Mutating a minibinder against a Capnocytophaga DUF4375 protein

The target was a DUF4375 domain-containing protein from Capnocytophaga, possibly a single domain of it. Its site was a mostly helical surface, with aromatic and aliphatic side chains lying among charged ones.

Target sequence: MPTTEKSPEFYKHYPALFHAYFPTVSAETLRLLCKAGYTYYNAVLCLDALVDEGDTKALVEMLTLQEETIKILTSIYGYKSSFWELWQQRKAEYFKAIQTEKRLLTTPEVSFEQYSSLADDKSAFGKIAIDSLWIQSNTLTE

Starting binder, 70 residues in three helices: MSSDEIWSSLRKAAIEILKELNLSGEELRKLIKELKKKVIKEGEKGNSPGSPLLAMLVQVAEEIEDYLRR

Predicted structure:
């Protein structure tokens, strides 16, 4: 079963779970990050519906949610922010992990270490939450 | 300390805890439900020192449970 069957409430405030490590991030920025994260989570659910169930109506909603996610993040990070390098890196890690997962579905003997490494590579959503807070906390004053 | 190092440190800690507990798939499913309830409450507060490890425990517990179901 895809991980998208997890409780939506678990993901609604996901960046806030790491806020104690980054206490200088403002409540307003944290709220925006949670909104962006949840919007992106819903985009991933649409992607799963498109891929797993052939629900082509989900394509438009997925693209709409991804555009909204980027709009929110752009309100926090200017287009020159180093955040966007991390964003692109995490997307690349995720896509590579999805390709690897497809190959492993045809391989019956997978060690836990291999499985765990794949799961870590697929964790772009969680990693970007920490990346976003880290960049905010460590942004140099201009 | 980089964001990658923070993520890796939490993940290592969660893996070690769950390996020590050595739970069955059924025990893991029960633990996941309990941890999710706590994580949701901590996420609503937005300022709990323990919530990063709790979040990672949920994720790694689900990974182990998925692996055991293969």

All structures and all shifts in binding came from computation, and none was checked by experiment. Each round mutated the working design, meaning the best binder so far.

Round 1. Ile6 to Val, Arg11 to Lys and Ser51 to Phe came together. Ile6 had touched target Tyr21, Phe22 and Ile130, Arg11 had bonded to target Ser116 and Asp120, and Ser51 had rested on target Leu17. The predicted effect was strongly negative. Lysine kept arginine's bonds, but valine lost target Phe22 and phenylalanine only grazed Leu17, so poorer packing may have been responsible.

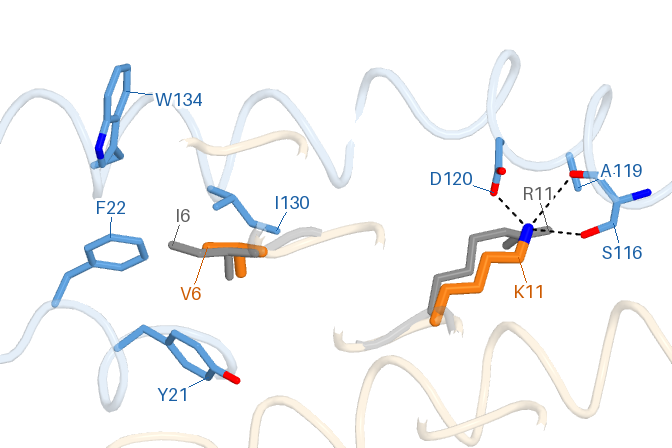
Arg11 to Lys and Ile6 to Val near target Tyr21, Phe22, Ser116 and Asp120, with old side chains gray, new ones orange and target residues blue. In every panel, a dashed line is a polar contact in that particular model; the description keeps to bonds found in a majority of the models.

Round 2. The mutations were Trp7 to Val, Ser51 to Ile and Arg70 to Tyr. Trp7 had hydrogen-bonded to target Asp120 and lain against Ser123, Gly126, Lys127 and Ile130, while Ser51 met target Leu17, and Arg70 target Val110 and Tyr115. A large predicted loss followed. Isoleucine stayed on Leu17, tyrosine found no lasting partner, and valine reached only Lys127 and Ile130. Valine probably could not replace the indole's broad face and hydrogen bond.

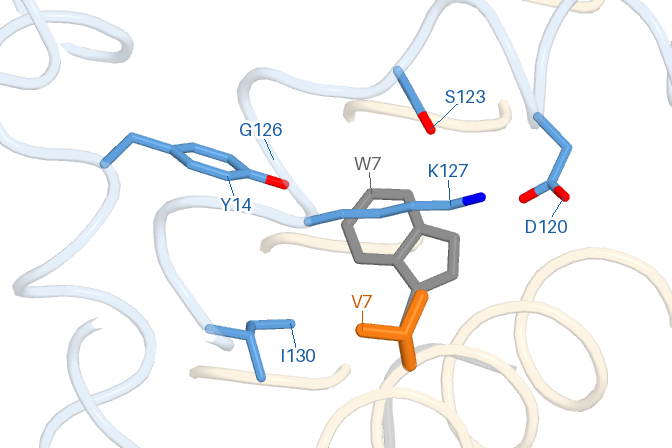
Trp7 to Val beside target Asp120, Ser123, Gly126, Lys127 and Ile130.

Round 3. Ser51 to Ile was tried alone, at the helix 3 contact with target Leu17. Predicted binding was essentially unchanged, and the working design stood. Isoleucine packed against the same leucine, which suggested that round 2 had suffered from its other mutations.

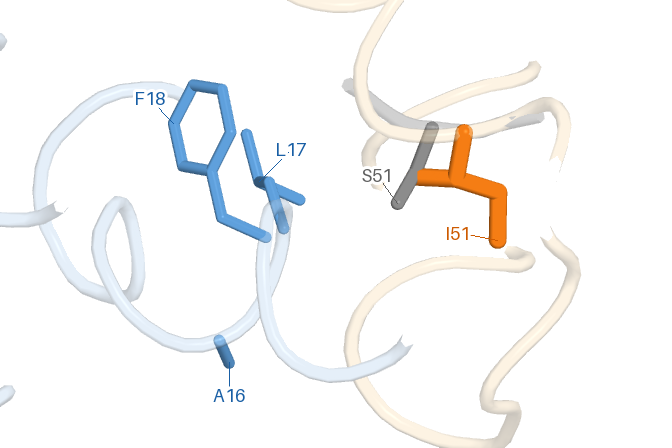
Ser51 to Ile beside target Ala16, Leu17 and Phe18.

Round 4. Leu10 to Tyr joined Ser51 to Asp and Arg70 to Ala. The old residues had touched, respectively, target Phe18 and Tyr21, Leu17, and Val110 and Tyr115. The predicted effect was negative. Tyrosine hydrogen-bonded to Tyr21 but left Phe18, aspartate hardly reached Leu17, and alanine had no stable contact. The new bond perhaps could not repay the lost nonpolar packing.

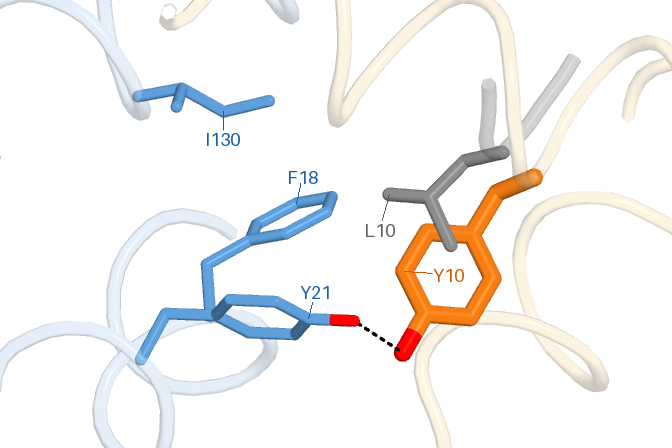
Leu10 to Tyr near target Phe18, Tyr21 and Ile130.

Round 5. This round combined Ser2 to Asp, Leu10 to Tyr and Pro52 to Val. Ser2 had brushed target Trp134, Leu10 had met target Phe18 and Tyr21, and Pro52 had nestled against those rings and Leu17. The predicted loss was large. Aspartate had no partner, tyrosine again bonded to Tyr21, and valine kept only Phe18. Proline's compact ring may have fitted this hydrophobic cluster especially well.

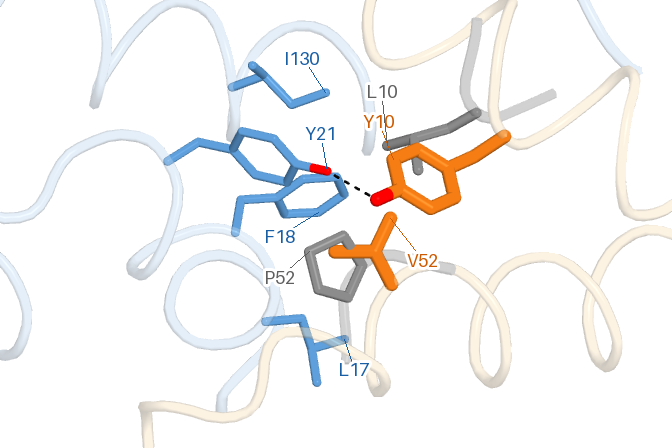
Pro52 to Val and Leu10 to Tyr among target Leu17, Phe18 and Tyr21.

Round 6. Ser51 to Ala removed a hydroxyl from the residue facing target Leu17. The result was a predicted gain, and this became the working design. Alanine kept the same contact, so the reason had to be inferred: a small, nonpolar, helix-favoring residue probably suited a close approach to leucine.

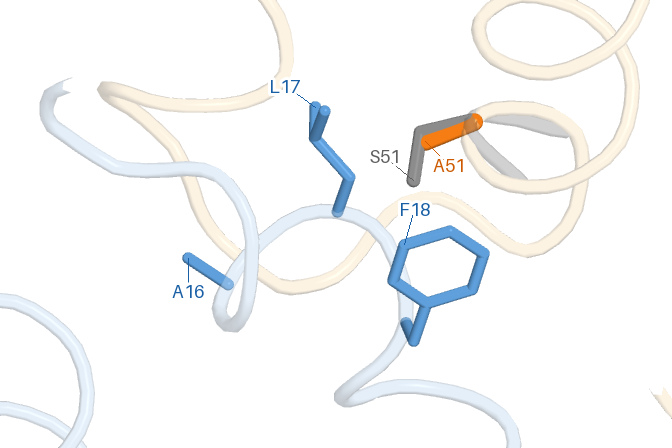
Ser51 to Ala beside target Ala16, Leu17 and Phe18.

Round 7. Next came Lys36 to Arg, Ile40 to Arg and Pro52 to Asn. In the working design, Lys36 hydrogen-bonded to target Ser7, Ile40 touched target Glu9, and Pro52 sat against target Leu17, Phe18 and Tyr21. The predicted effect was sharply negative. Arg36 lost the serine bond, while Arg40 formed a salt bridge with Glu9. Asparagine bonded to the Leu17 backbone but retained packing only on Phe18, so the hydrophobic cluster was again a plausible source of trouble.

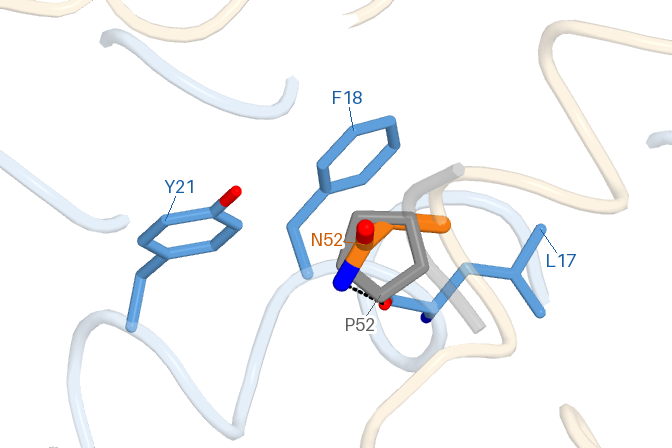
Pro52 to Asn beside target Leu17, Phe18 and Tyr21.

Round 8. Arg11 to Thr accompanied Glu42 to Asp and Glu44 to Phe. Arg11 had hydrogen bonds to target Ser116 and a salt bridge to Asp120, whereas the glutamates only skimmed target Leu17 and His13, respectively. A predicted loss resulted, and the binder shifted position. Phenylalanine packed on His13 and Leu17, but aspartate held nothing and threonine merely touched Asp120. Losing the long, positive side chain likely loosened a polar anchor.

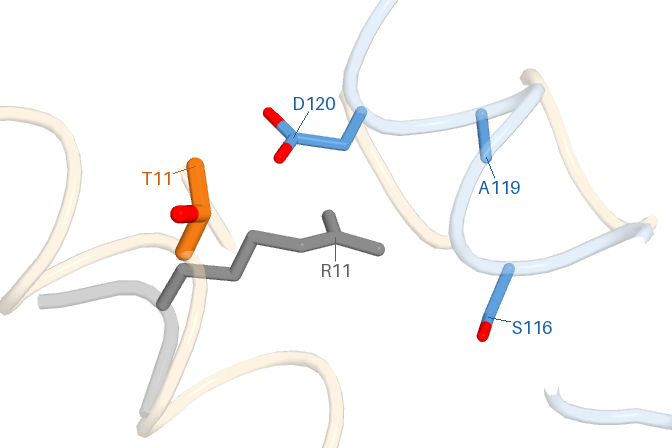
Arg11 to Thr near target Ser116, Ala119 and Asp120.

Round 9. Lys45 to Glu reversed a charge on helix 2, at a position with no lasting target contact. The predicted effect was neutral, and the mutation was not kept. Glutamate also stayed clear of the target, presumably leaving its charge little to act on.

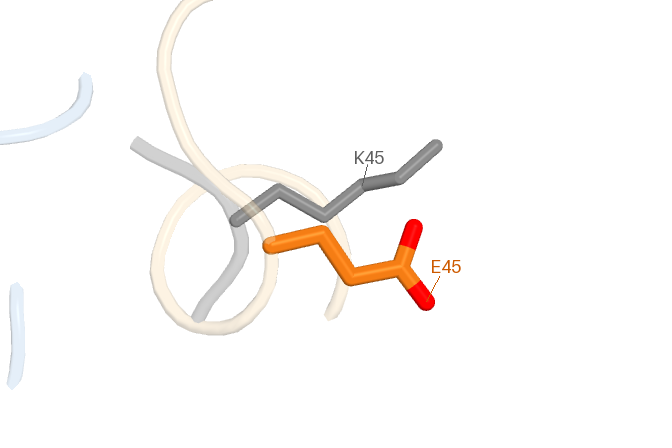
Lys45 to Glu, with no target residue near enough to draw.

Round 10. Pro49 to Leu, Pro52 to Phe and Glu63 to Asp were made together. Pro49 had grazed target Ala20, Pro52 had met target Leu17, Phe18 and Tyr21, and Glu63 had touched target Ala119. The predicted loss was severe. The binder could not be placed reliably, so new contacts were unknown, and crowding at position 52 was only a guess.

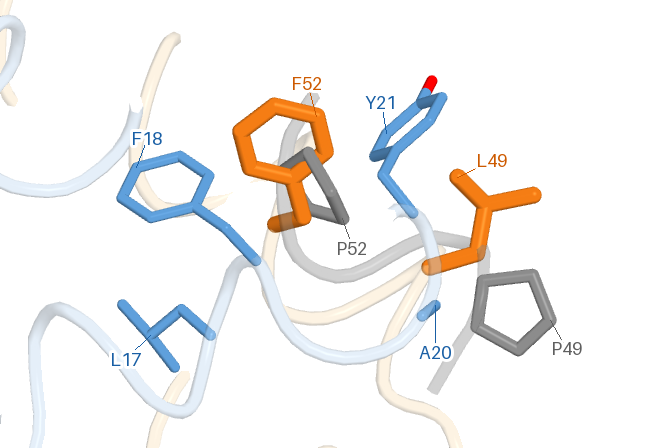
Pro52 to Phe and Pro49 to Leu with target Leu17, Phe18, Ala20 and Tyr21.

Round 11. Leu10 to Asn came with Glu62 to Lys and Glu63 to Thr. Leu10 had lain by the target's aromatic cluster, Glu62 near the like charge of target Glu5, and Glu63 on target Ala119. The predicted effect was heavily negative. No trustworthy binding position emerged, so contacts could not explain it. A polar amide facing aromatic rings was one possible cause.

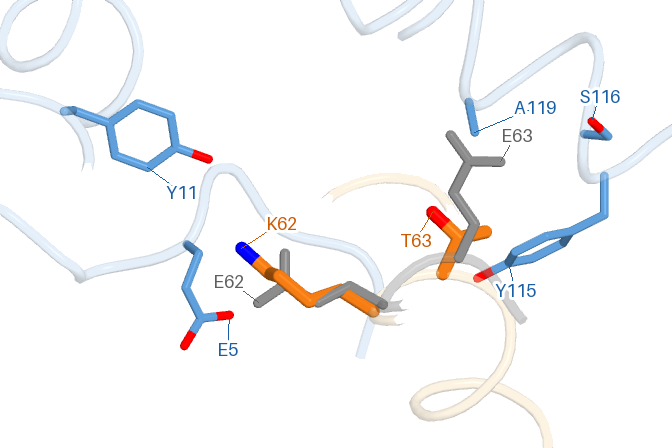
Glu63 to Thr and Glu62 to Lys, overlaid on the earlier design's pose, near target Glu5, Tyr115, Ser116 and Ala119.

Round 12. The mutations were Asp4 to Pro, Ala51 to Leu and Arg69 to Ile. Asp4 had a salt bridge with target Arg90, Ala51 touched target Leu17, and Arg69 had no partner. This gave a predicted loss. Leucine stayed on Leu17 and isoleucine remained free, but proline scarcely reached Arg90, and the binder's Ser3 lost packing on target Ile130 and Asp131. A disturbed start to helix 1, or giving up the small alanine, might have contributed.

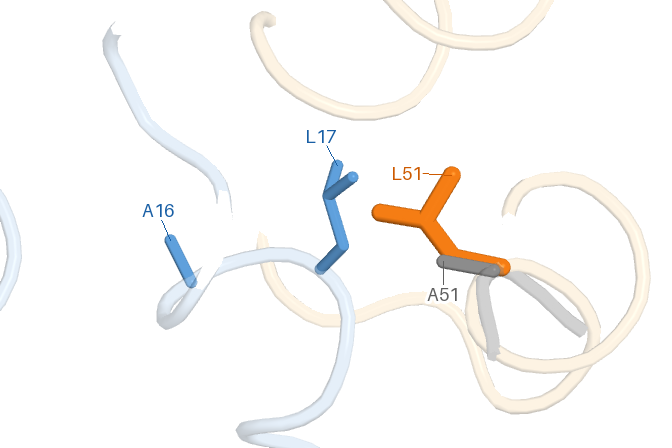
Ala51 to Leu beside target Ala16 and Leu17.

Round 13. Asp4 to Asn was combined with Ala55 to Leu and Arg70 to Phe. Asp4 had paired with target Arg90, Ala55 had skimmed target Phe10, Leu17 and Phe18, and Arg70 had rested on target Val110 and Tyr115. Neither gain nor loss was predicted, so the working design remained. Asparagine hydrogen-bonded to Arg90, phenylalanine kept arginine's partners, and leucine packed against Phe10, Tyr14, Leu17 and Phe18. The binder's Leu10 lost Phe18, however, so the changes may have cancelled.

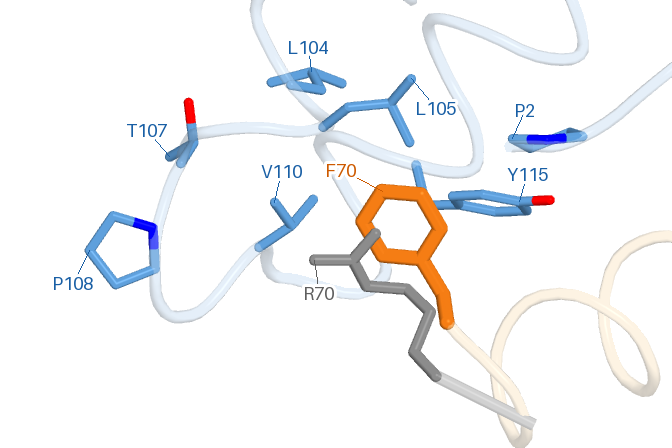
Arg70 to Phe near target Pro108, Val110 and Tyr115.

Round 14. Asp4 to Trp, Gly43 to Ser and Val58 to Trp followed. Asp4 had bridged to target Arg90, Gly43 had lightly touched target His13, Ala16 and Leu17, and Val58 had met target Phe10. The predicted effect was negative. Serine packed on His13 and Leu17, and Trp58 stayed on Phe10, but Trp4 only brushed Arg90. The binder's Pro52 also left Leu17, hinting that added bulk had disturbed the fit.

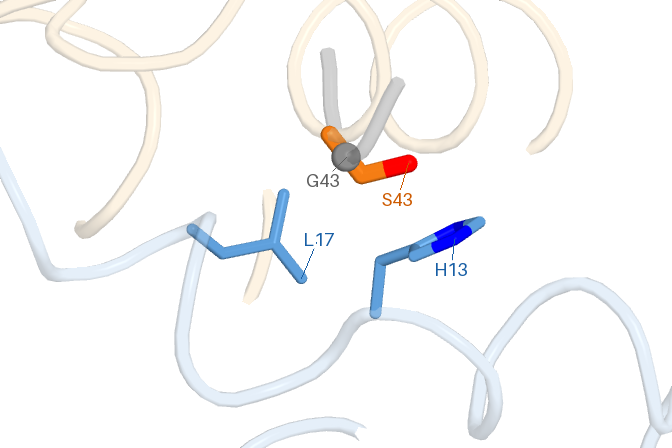
Gly43 to Ser beside target His13 and Leu17.

Round 15. Gly46 to Ser and Asn47 to Gly altered the loop before helix 3, alongside Glu65 to Leu. The Gly46 backbone had hydrogen-bonded to target His19, Asn47 had grazed target Ala20, and Glu65 had no partner. The predicted effect was positive, and all three entered the working design. Serine bonded to His19, glycine skimmed Ala16, Leu17 and Ala20, and leucine stayed off the target. The binder's Pro49 now packed on Ala20, though its Leu10 left target Tyr21. The loop may have settled better, but no mutation could be credited individually.

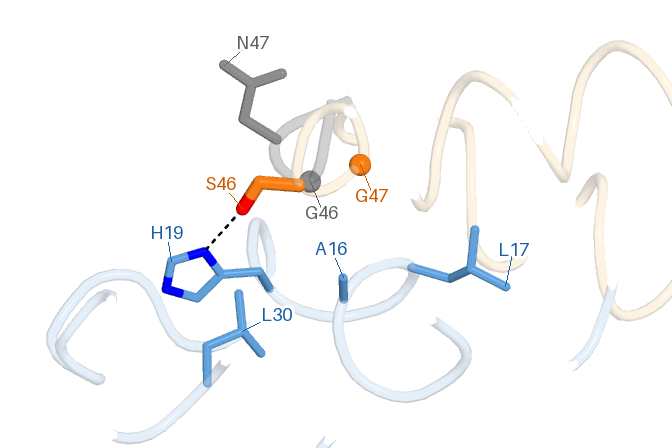
Gly46 to Ser and Asn47 to Gly near target Ala16, Leu17 and His19.

Round 16. Asp4 to Gln removed the charge that paired with target Arg90. Predicted binding held about level, and aspartate was retained. Glutamine hydrogen-bonded to Arg90, suggesting that a neutral polar partner was enough.

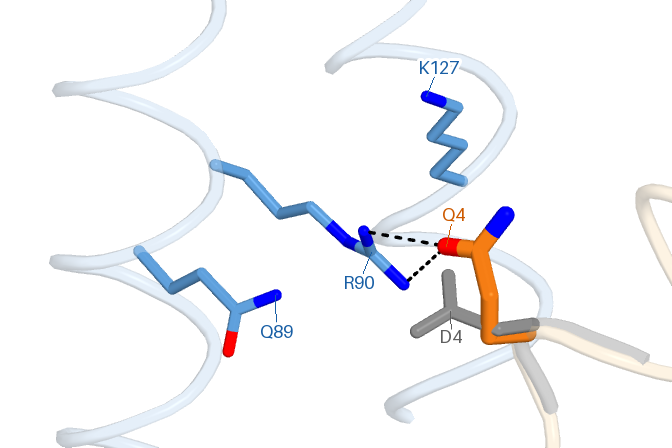
Asp4 to Gln near target Gln89, Arg90 and Lys127.

The best design overall came from round 15, carrying Gly46 to Ser, Asn47 to Gly, Ser51 to Ala and Glu65 to Leu. It showed a large predicted gain over the start, with a confidently modelled interface.

Final sequence: MSSDEIWSSLRKAAIEILKELNLSGEELRKLIKELKKKVIKEGEKSGSPGAPLLAMLVQVAEEILDYLRR

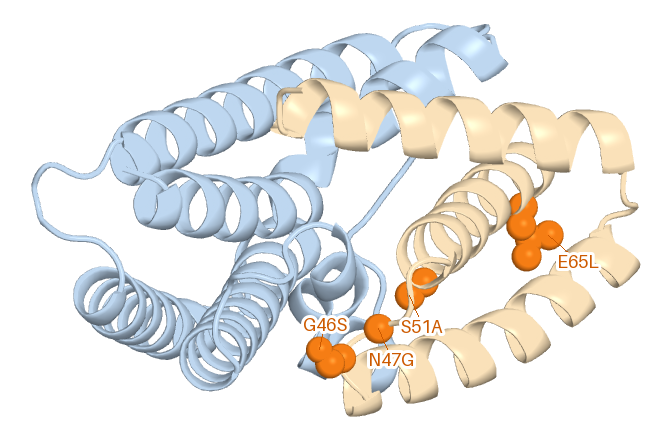
The final complex, with the target pale blue, the binder pale orange and side chains that differ from the start as orange spheres.

The predictions favored close, compact packing on the target's Leu17, Phe18 and Tyr21, supplied by the binder's Ala51 and Pro52. On helix 1, they favored Trp7 along target Ser123 to Ile130, a long positive residue at 11 for target Ser116 and Asp120, and a polar residue at 4 for target Arg90. The preferred loop placed Ser46 by target His19, followed by glycine. The binder's Gln59 and Tyr67, never mutated, bonded to target Tyr14 and to the backbone at Val110 and Phe112, respectively.

The predictions disfavored variants that shrank Trp7 or Arg11, replaced Pro52, made position 10 more polar, or put an aromatic or acidic residue at 51. Those mutations all came in combinations, so each warning was less certain than the isolated preference for alanine at 51.